A methionine in the middle of a helix is the landmark of this site, where the starting nanobody gathers four side chains around it. The target is ribosome hibernation promoting factor from Ectothiorhodospiraceae. All structures and outcomes here are computed, with each effect inferred by comparing modelled interfaces rather than measured.

Target sequence: MHINLTGRHVDISPGLKSFVMQKLERVVRHFDQITNMHVIVSAEKQSHRAEATWHVAGADMFAEASHPDLRGAITVLIDRIDGQVRKHKDKKSDHDRTKVDNLALREKADRQADESEREVEDDA

Starting nanobody: QVQLVESGGGSAQPGGSLRLSCAVSGSTLRTFAMGWFRQAPGKQRELVARIFGSNGITNYADSVKGRFTISRDNGWNTVYLQSNSLKPEDSAVYYCNVLLIDGEDFTLDDYWGQGTQVTVSS

Modelled complex:
């Protein structure tokens, strides 16, 4: 596993590094098969962009997010990474391995996880 | 330069216990996570347990929950796996895995030990 963070026109402060590390723990905790990930953060006129490319078991993956705040962009990016990695893991594992999901998600989790939005049923 | 040395493997009877240790040396990098994987003959390597450096959260395979406990020393130089109530299906080569982070260029990499055999008689 190799993960690298790059800033383009953005200084990567110690606080930002700590924030990104905390968010990455969620991804690593759920998905130990990520081999390479490169995260790029950049500043634009009135927004920030965060994007990631990564490799998992035979697939190259990509996600991006934009937000007025850099930390907001990273938060949305991590949610999108988590959603894509969960969907890829479900496809690979034949549907049968939920770990964090609620009762309700067990009956729907395997085909179109895209629409279920990973808010793994915060309220459920 | 990073070196991982596993110890504590060996033979046990069903219901017995073993304590695995992994010493990490040759690094000044900060620890992101430490853990144990295992691989039995003819099977894929699987995560057994992992502990994260920033918050102490642990993660266990379902097959070992309640029987195995991961821990570490205060300096994050050694990770332990206390393996209780051992079963024949726990027989495998156990690998130490450490995720280290270079704060200077924000790079996270993993490192692996050479493995230690655990054999539980049937």
């Amino acid at each position: 596993m190799h993960i690298n963070l790059t800033g383009r026109h953005v200084d990567i402060s110690p606080g930002l590094k700590s924030f990104v590390m905390q968010k990455l723990e969620r991804v690593v905790r759920h998905f130990d098969q990520i081999t390479n990930m490169h995260v790029i953060v950049s500043a634009e006129k009135q927004s920030h962009r965060a994007e990631a490319t990564w490799h998992v078991a035979g697939a190259d993956m990509f996600a991006e997010a934009s937000h007025p705040d850099l930390r907001g962009a990273i938060t949305v990016l991590i949610d999108r990474i988590d959603g894509q990695v969960r969907k890829h893991k479900d496809k690979k594992s034949d549907h049968d391995r939920t770990k964090v999901d609620n009762l309700a998600l067990r009956e729907k989790a395997d085909r179109q996880a895209d629409e279920s939005e990973r808010e793994v049923e915060d309220d459920a | 330069q990073v070196q991982l040395v596993e110890s504590g493997g060996g033979s046990a009877q069903p219901g017995g216990s073993l304590r695995l240790s992994c010493a990490v040396s040759g690094s000044t990098l900060r620890t992101f996570a430490m853990g144990w994987f295992r691989q039995a003959p003819g099977k894929q390597r699987e995560l057994v347990a992992r502990i994260f450096g920033s918050n102490g959260i642990t993660n266990y395979a379902d097959s070992v929950k309640g029987r195995f406990t991961i821990s570490r020393d205060n300096g994050w130089n050694t990770v332990y796996l206390q393996s209780n109530s051992l079963k024949p299906e726990d027989s495998a080569v156990y690998y130490c895995n450490v995720l280290l982070i270079d704060g200077e260029d924000f790079t996270l990499d993993d490192y692996w030990g050479q493995g230690t055999q655990v054999t539980v008689s049937s």

Numbering runs sequentially along each chain, without an antibody scheme. That methionine, target M21, meets binder R30, F32, I101 and F106. CDR2 lies farther along the helix, at target E25, V28 and R29, while CDR3 pairs with the target's first strand, M1 to L5.

## Positions 55 and 99

The first candidate combines N55L and L99S. Binder N55 grazes target E25, and binder L99 rests against target M1. Predicted affinity falls steeply relative to the parent sequence. The model cannot place the variant reliably. Serine may give up useful hydrophobic contact, or leucine may sit badly beside a carboxylate.

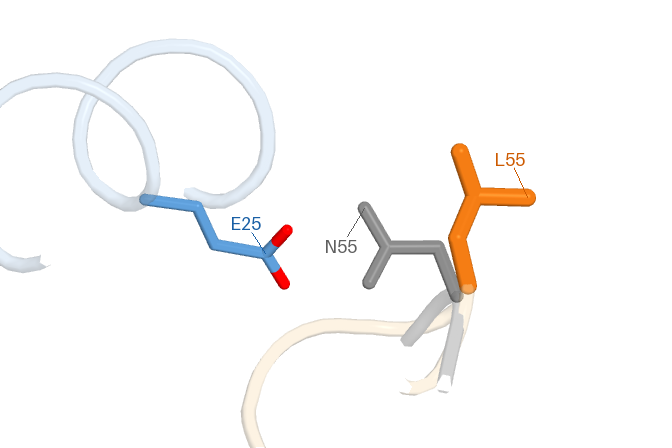
N55L beside target E25, overlaid on the parent's pose, with the old side chain gray, the new one orange and target residues blue. In every panel, a dashed line is a polar contact in that particular model; some don't hold up in repeat predictions, and the text doesn't count them.

## Position 54

S54H replaces a binder serine that hydrogen-bonds to target E25. With this replacement, binding is likely to be much poorer. No dependable pose emerges, and I suspect the ring is too bulky where a small hydroxyl fits.

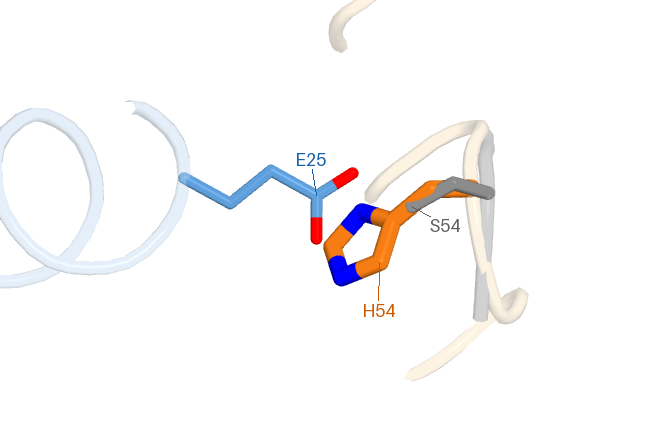
S54H near target E25, overlaid on the parent's pose.

## Positions 52 and 108

Next come F52I and L108A. Binder F52 covers target E25, V28 and R29; binder L108 touches target M1 and pairs its backbone with I3. Introduce both and you get a large decline in predicted binding. The docking becomes uncertain. Both replacements remove hydrophobic surface, so either could be responsible.

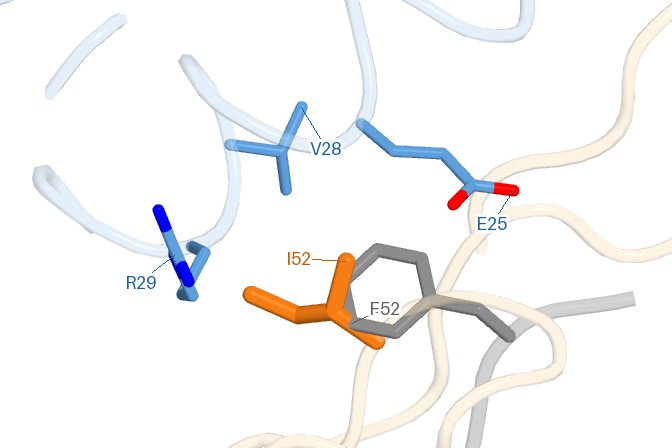
F52I with target E25, V28 and R29.

## Positions 52 and 108 again

F52M and L108Y alter the same two binder residues, one facing the helix and one the strand. For predicted binding, the pair is strongly detrimental. Again the placement is unreliable. Methionine lacks a flat ring and tyrosine may crowd the strand, but the effects cannot be separated.

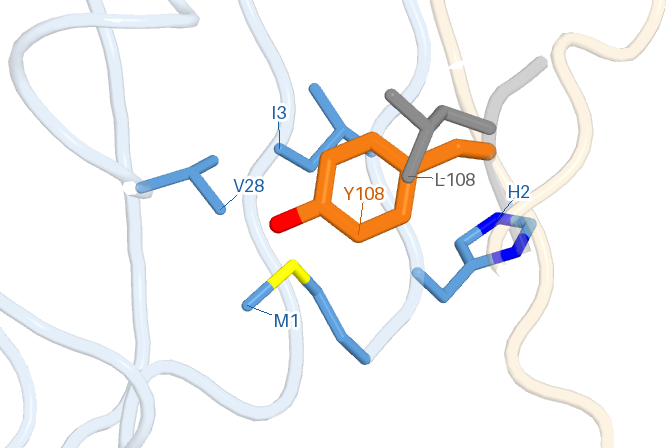
L108Y with target M1, H2, I3 and V28, overlaid on the parent's pose.

## Positions 57 and 107

This candidate carries I57R and T107I. Binder I57 brushes target R29, and binder T107 hydrogen-bonds to target N4. Its modelled binding falls far short of the parent sequence's. There is no trustworthy pose, though one arginine might repel the other, and isoleucine lacks threonine's hydroxyl.

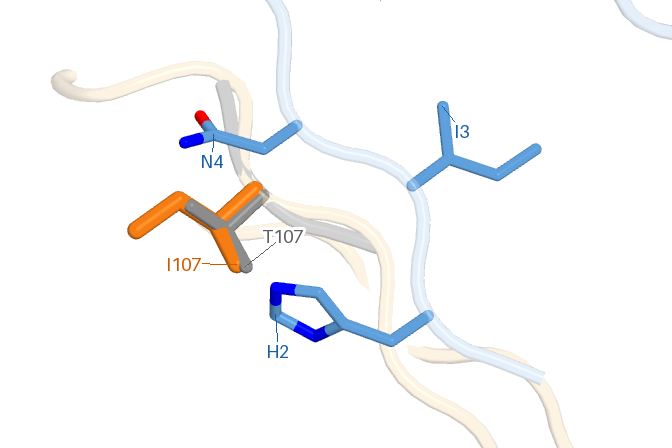
T107I with target H2, I3 and N4.

## Position 50

R50S shortens a binder arginine that only skims target V28 and D32. It likely makes the nanobody a far looser binder. The model settles on no clear arrangement. Such light contacts don't explain the loss; perhaps the arginine offsets D32's charge or supports neighbouring binder side chains.

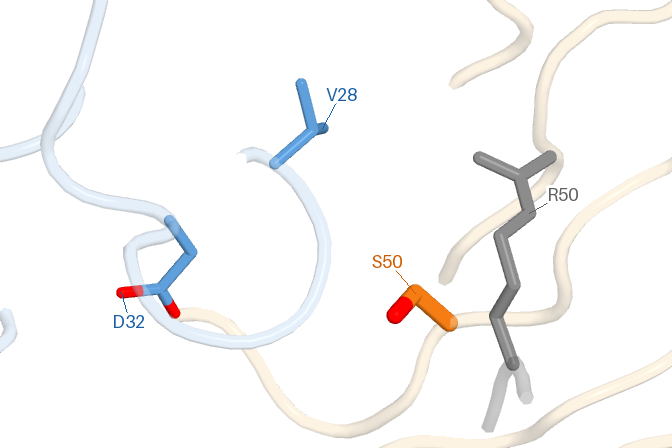
R50S with target V28 and D32.

## Positions 54 and 108

S54T and L108I replace the binder serine bonded to target E25 and the leucine lying against target M1. Predicted affinity rises, and this candidate becomes the parent sequence.

T54 keeps the hydrogen bond to E25, adds another through its backbone, and nestles against target Q22 and E25. I108 retains the backbone pairing with target I3 and now leans on that residue instead of M1. Threonine adds just a methyl while keeping the hydroxyl, and β-branched isoleucine suits an extended strand. Either or both may account for the gain.

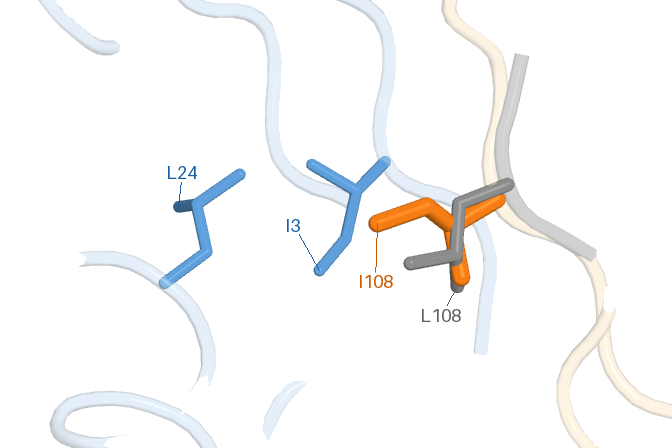
L108I with target I3 and L24, the old binder overlaid on the new pose.

## Position 103

G103L puts a side chain on a binder glycine whose backbone hydrogen-bonds to target K17. With it, binding is likely to be better, and the replacement is carried forward. L103 keeps that bond, and binder F106 gains a backbone hydrogen bond to target N4. The leucine side chain makes no evident new contact, so it may act by restricting the loop's flexibility.

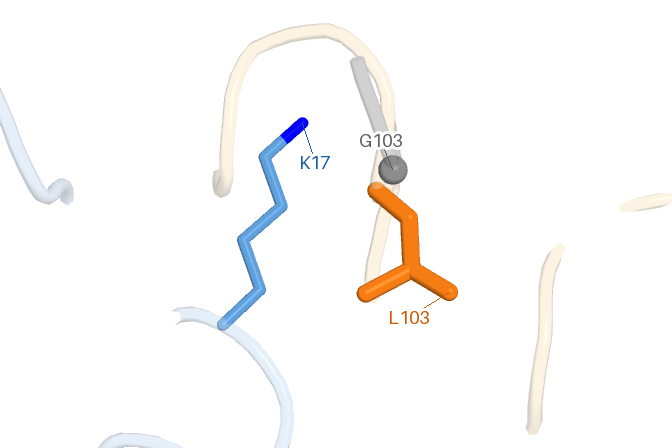
G103L beside target K17.

## Positions 55 and 106

N55S comes with F106G. Binder N55 is marginal to target E25, whereas binder F106 pairs with the strand and sits among target L5, K17, V20, M21 and L24. Introduce the two and predicted binding declines.

The nanobody docks differently, with S55 just reaching target R8 and G106 pairing with the backbone of target F62. Losing the ring wedged between strand and helix is the likelier cause, although it is not tested alone.

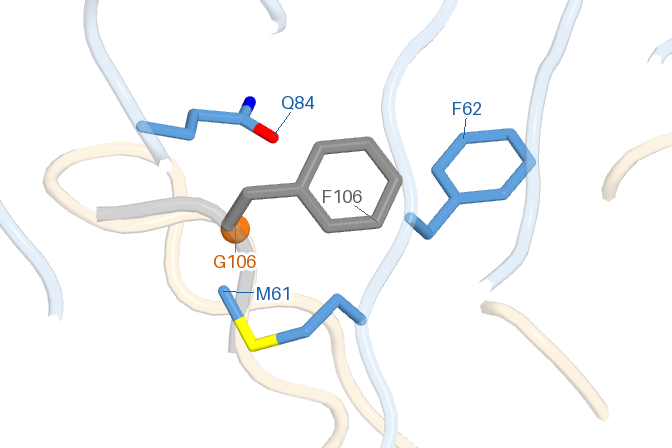
F106G with target M61, F62 and Q84, the old binder overlaid on the new pose.

## Positions 57 and 99

Here the replacements are I57Q and L99I. In the parent sequence, binder I57 lies against target R29 and binder L99 against target M1. For predicted binding the pair is beneficial, and both are kept.

Q57 hydrogen-bonds to R29, as suits a neutral amide beside a guanidinium, while I99 preserves the hydrophobic contact with M1. The pose shifts, and binder D105, F106 and T107 lose their hydrogen bonds to target N4. The new bond may help compensate, but neither replacement can take sole credit.

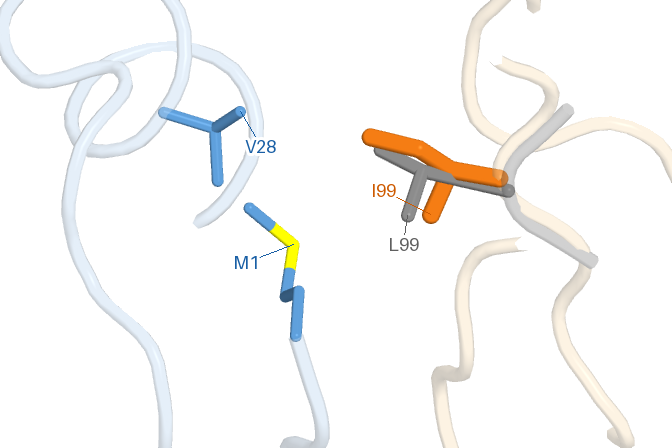
L99I with target M1 and V28.

## Position 52

F52L, on its own, replaces the binder ring spanning target E25, V28 and R29. The variant's modelled binding underperforms the parent sequence by a wide margin. Leucine reaches only E25, and binder Q57 loses its bond to R29, although binder R50 gains one to the backbone of V28. The ring's breadth probably holds this patch together.

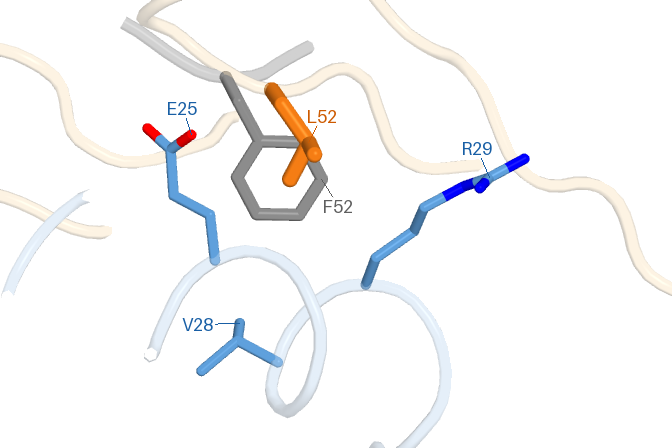
F52L with target E25, V28 and R29.

## Positions 52 and 105

F52W enlarges that same binder ring on the helix, and D105L replaces a binder aspartate now barely within reach of target L5. Together they likely make a much looser binder. The pose is unresolved. Tryptophan may be too large, or the loop may need its polar aspartate.

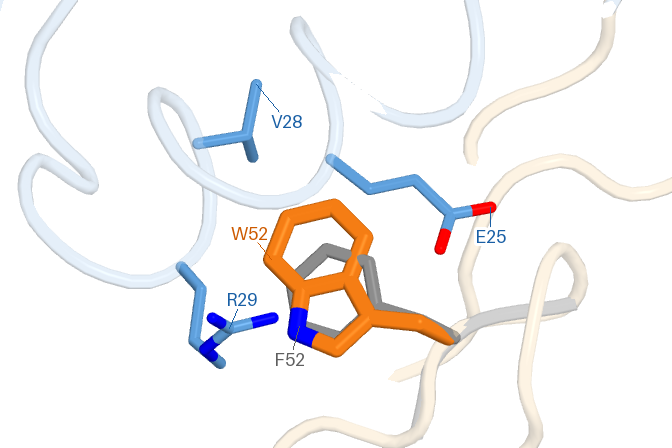
F52W with target E25, V28 and R29, overlaid on the parent's pose.

## Positions 103 and 109

L103M and D109R change binder residues that hydrogen-bond to target K17, through the backbone, and to target H2, respectively. Predicted affinity drops sharply. No convincing complex forms in the model. Methionine could keep a backbone bond, so I lean toward the charge reversal beside H2 as the cause, without proof.

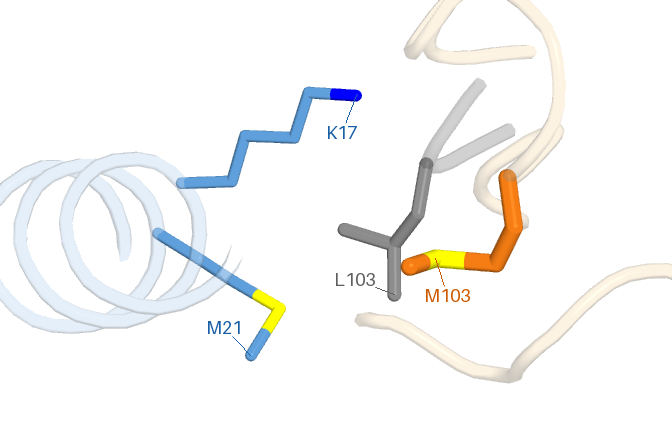
L103M with target K17 and M21, overlaid on the parent's pose.

## Position 101

I101Y replaces a binder isoleucine resting on target M21. If it is made, binding is likely to be far poorer. Tyrosine still touches M21, and binder L103, I108 and D109 gain contacts with target K17, M21 and H2, respectively. However, binder R30 leaves M21, and binder T54 loses its backbone bond to target E25. The larger ring seems to disturb an already well-filled neighbourhood.

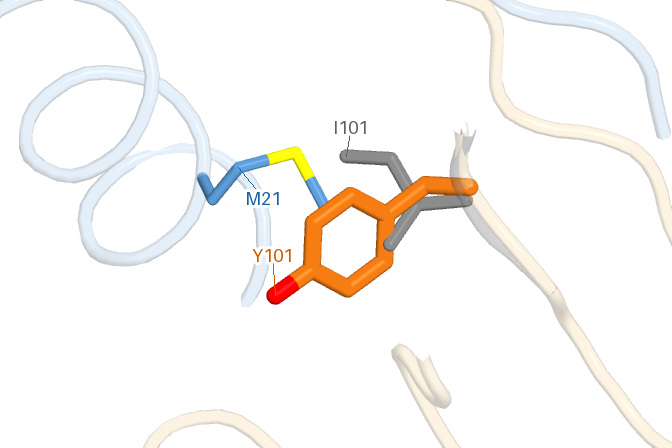
I101Y beside target M21.

## Positions 52 and 57

F52Y adds a hydroxyl to the binder ring over target E25, V28 and R29, while Q57Y replaces the binder amide bonded to R29. Introduce both and you get a steep decline in predicted binding. The model offers no reliable placement. The hydroxyl may lack room, or the second tyrosine may forfeit glutamine's bond.

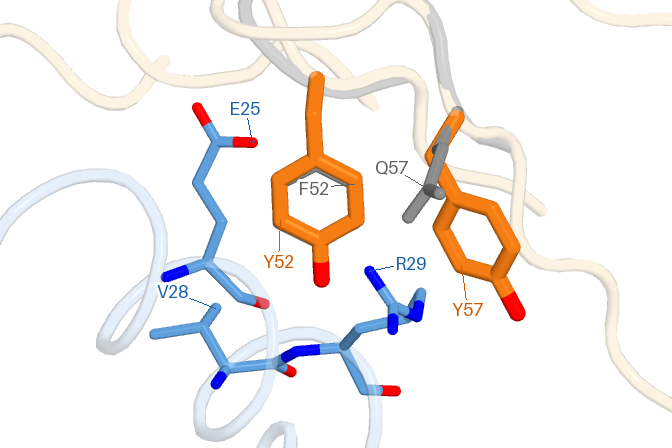
F52Y and Q57Y with target E25, V28 and R29, overlaid on the parent's pose.

## What the target wants

The best design carries S54T, I57Q, L99I, G103L and L108I. It is predicted to bind far better than the start, with a confidently modelled interface.

Final nanobody: QVQLVESGGGSAQPGGSLRLSCAVSGSTLRTFAMGWFRQAPGKQRELVARIFGTNGQTNYADSVKGRFTISRDNGWNTVYLQSNSLKPEDSAVYYCNVILIDLEDFTIDDYWGQGTQVTVSS

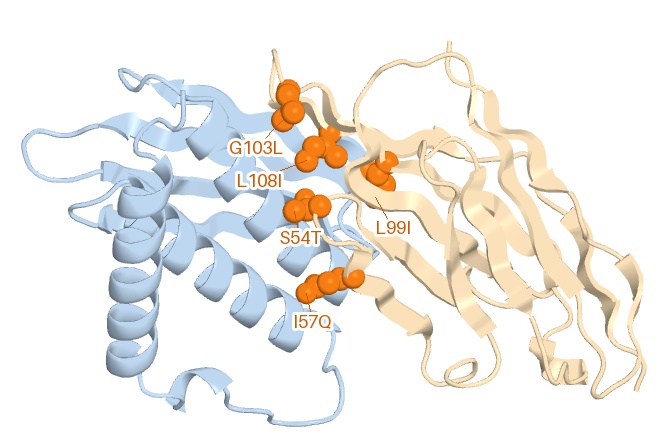
The final complex, with the target pale blue, the binder pale orange and side chains that differ from the start as orange spheres.

The predictions favor a binder that grips helix and strand together. On the helix, binder F32, F52 and F106 supply broad hydrophobic surfaces, with a compact aliphatic residue at 101 against target M21. Target E25 suits a small hydroxyl at binder 54, and target R29 suits neutral amides at 57 and 59. Along the strand, the favored design pairs the backbones of binder 106, 108 and 110 with target L5, I3 and M1, sets isoleucines at 99 and 108, and keeps D109 beside target H2. Leucine is preferred to glycine at binder 103, while the bonds to target N4 appear dispensable.

The predictions argue against bulky rings at binder 54 or 101, and against trimming R50 despite its light contacts. Every candidate that replaces F52 fares much worse, though only leucine is tested alone. Stripping F106 or reversing the charge at 109 also looks risky, on the weaker evidence of paired replacements.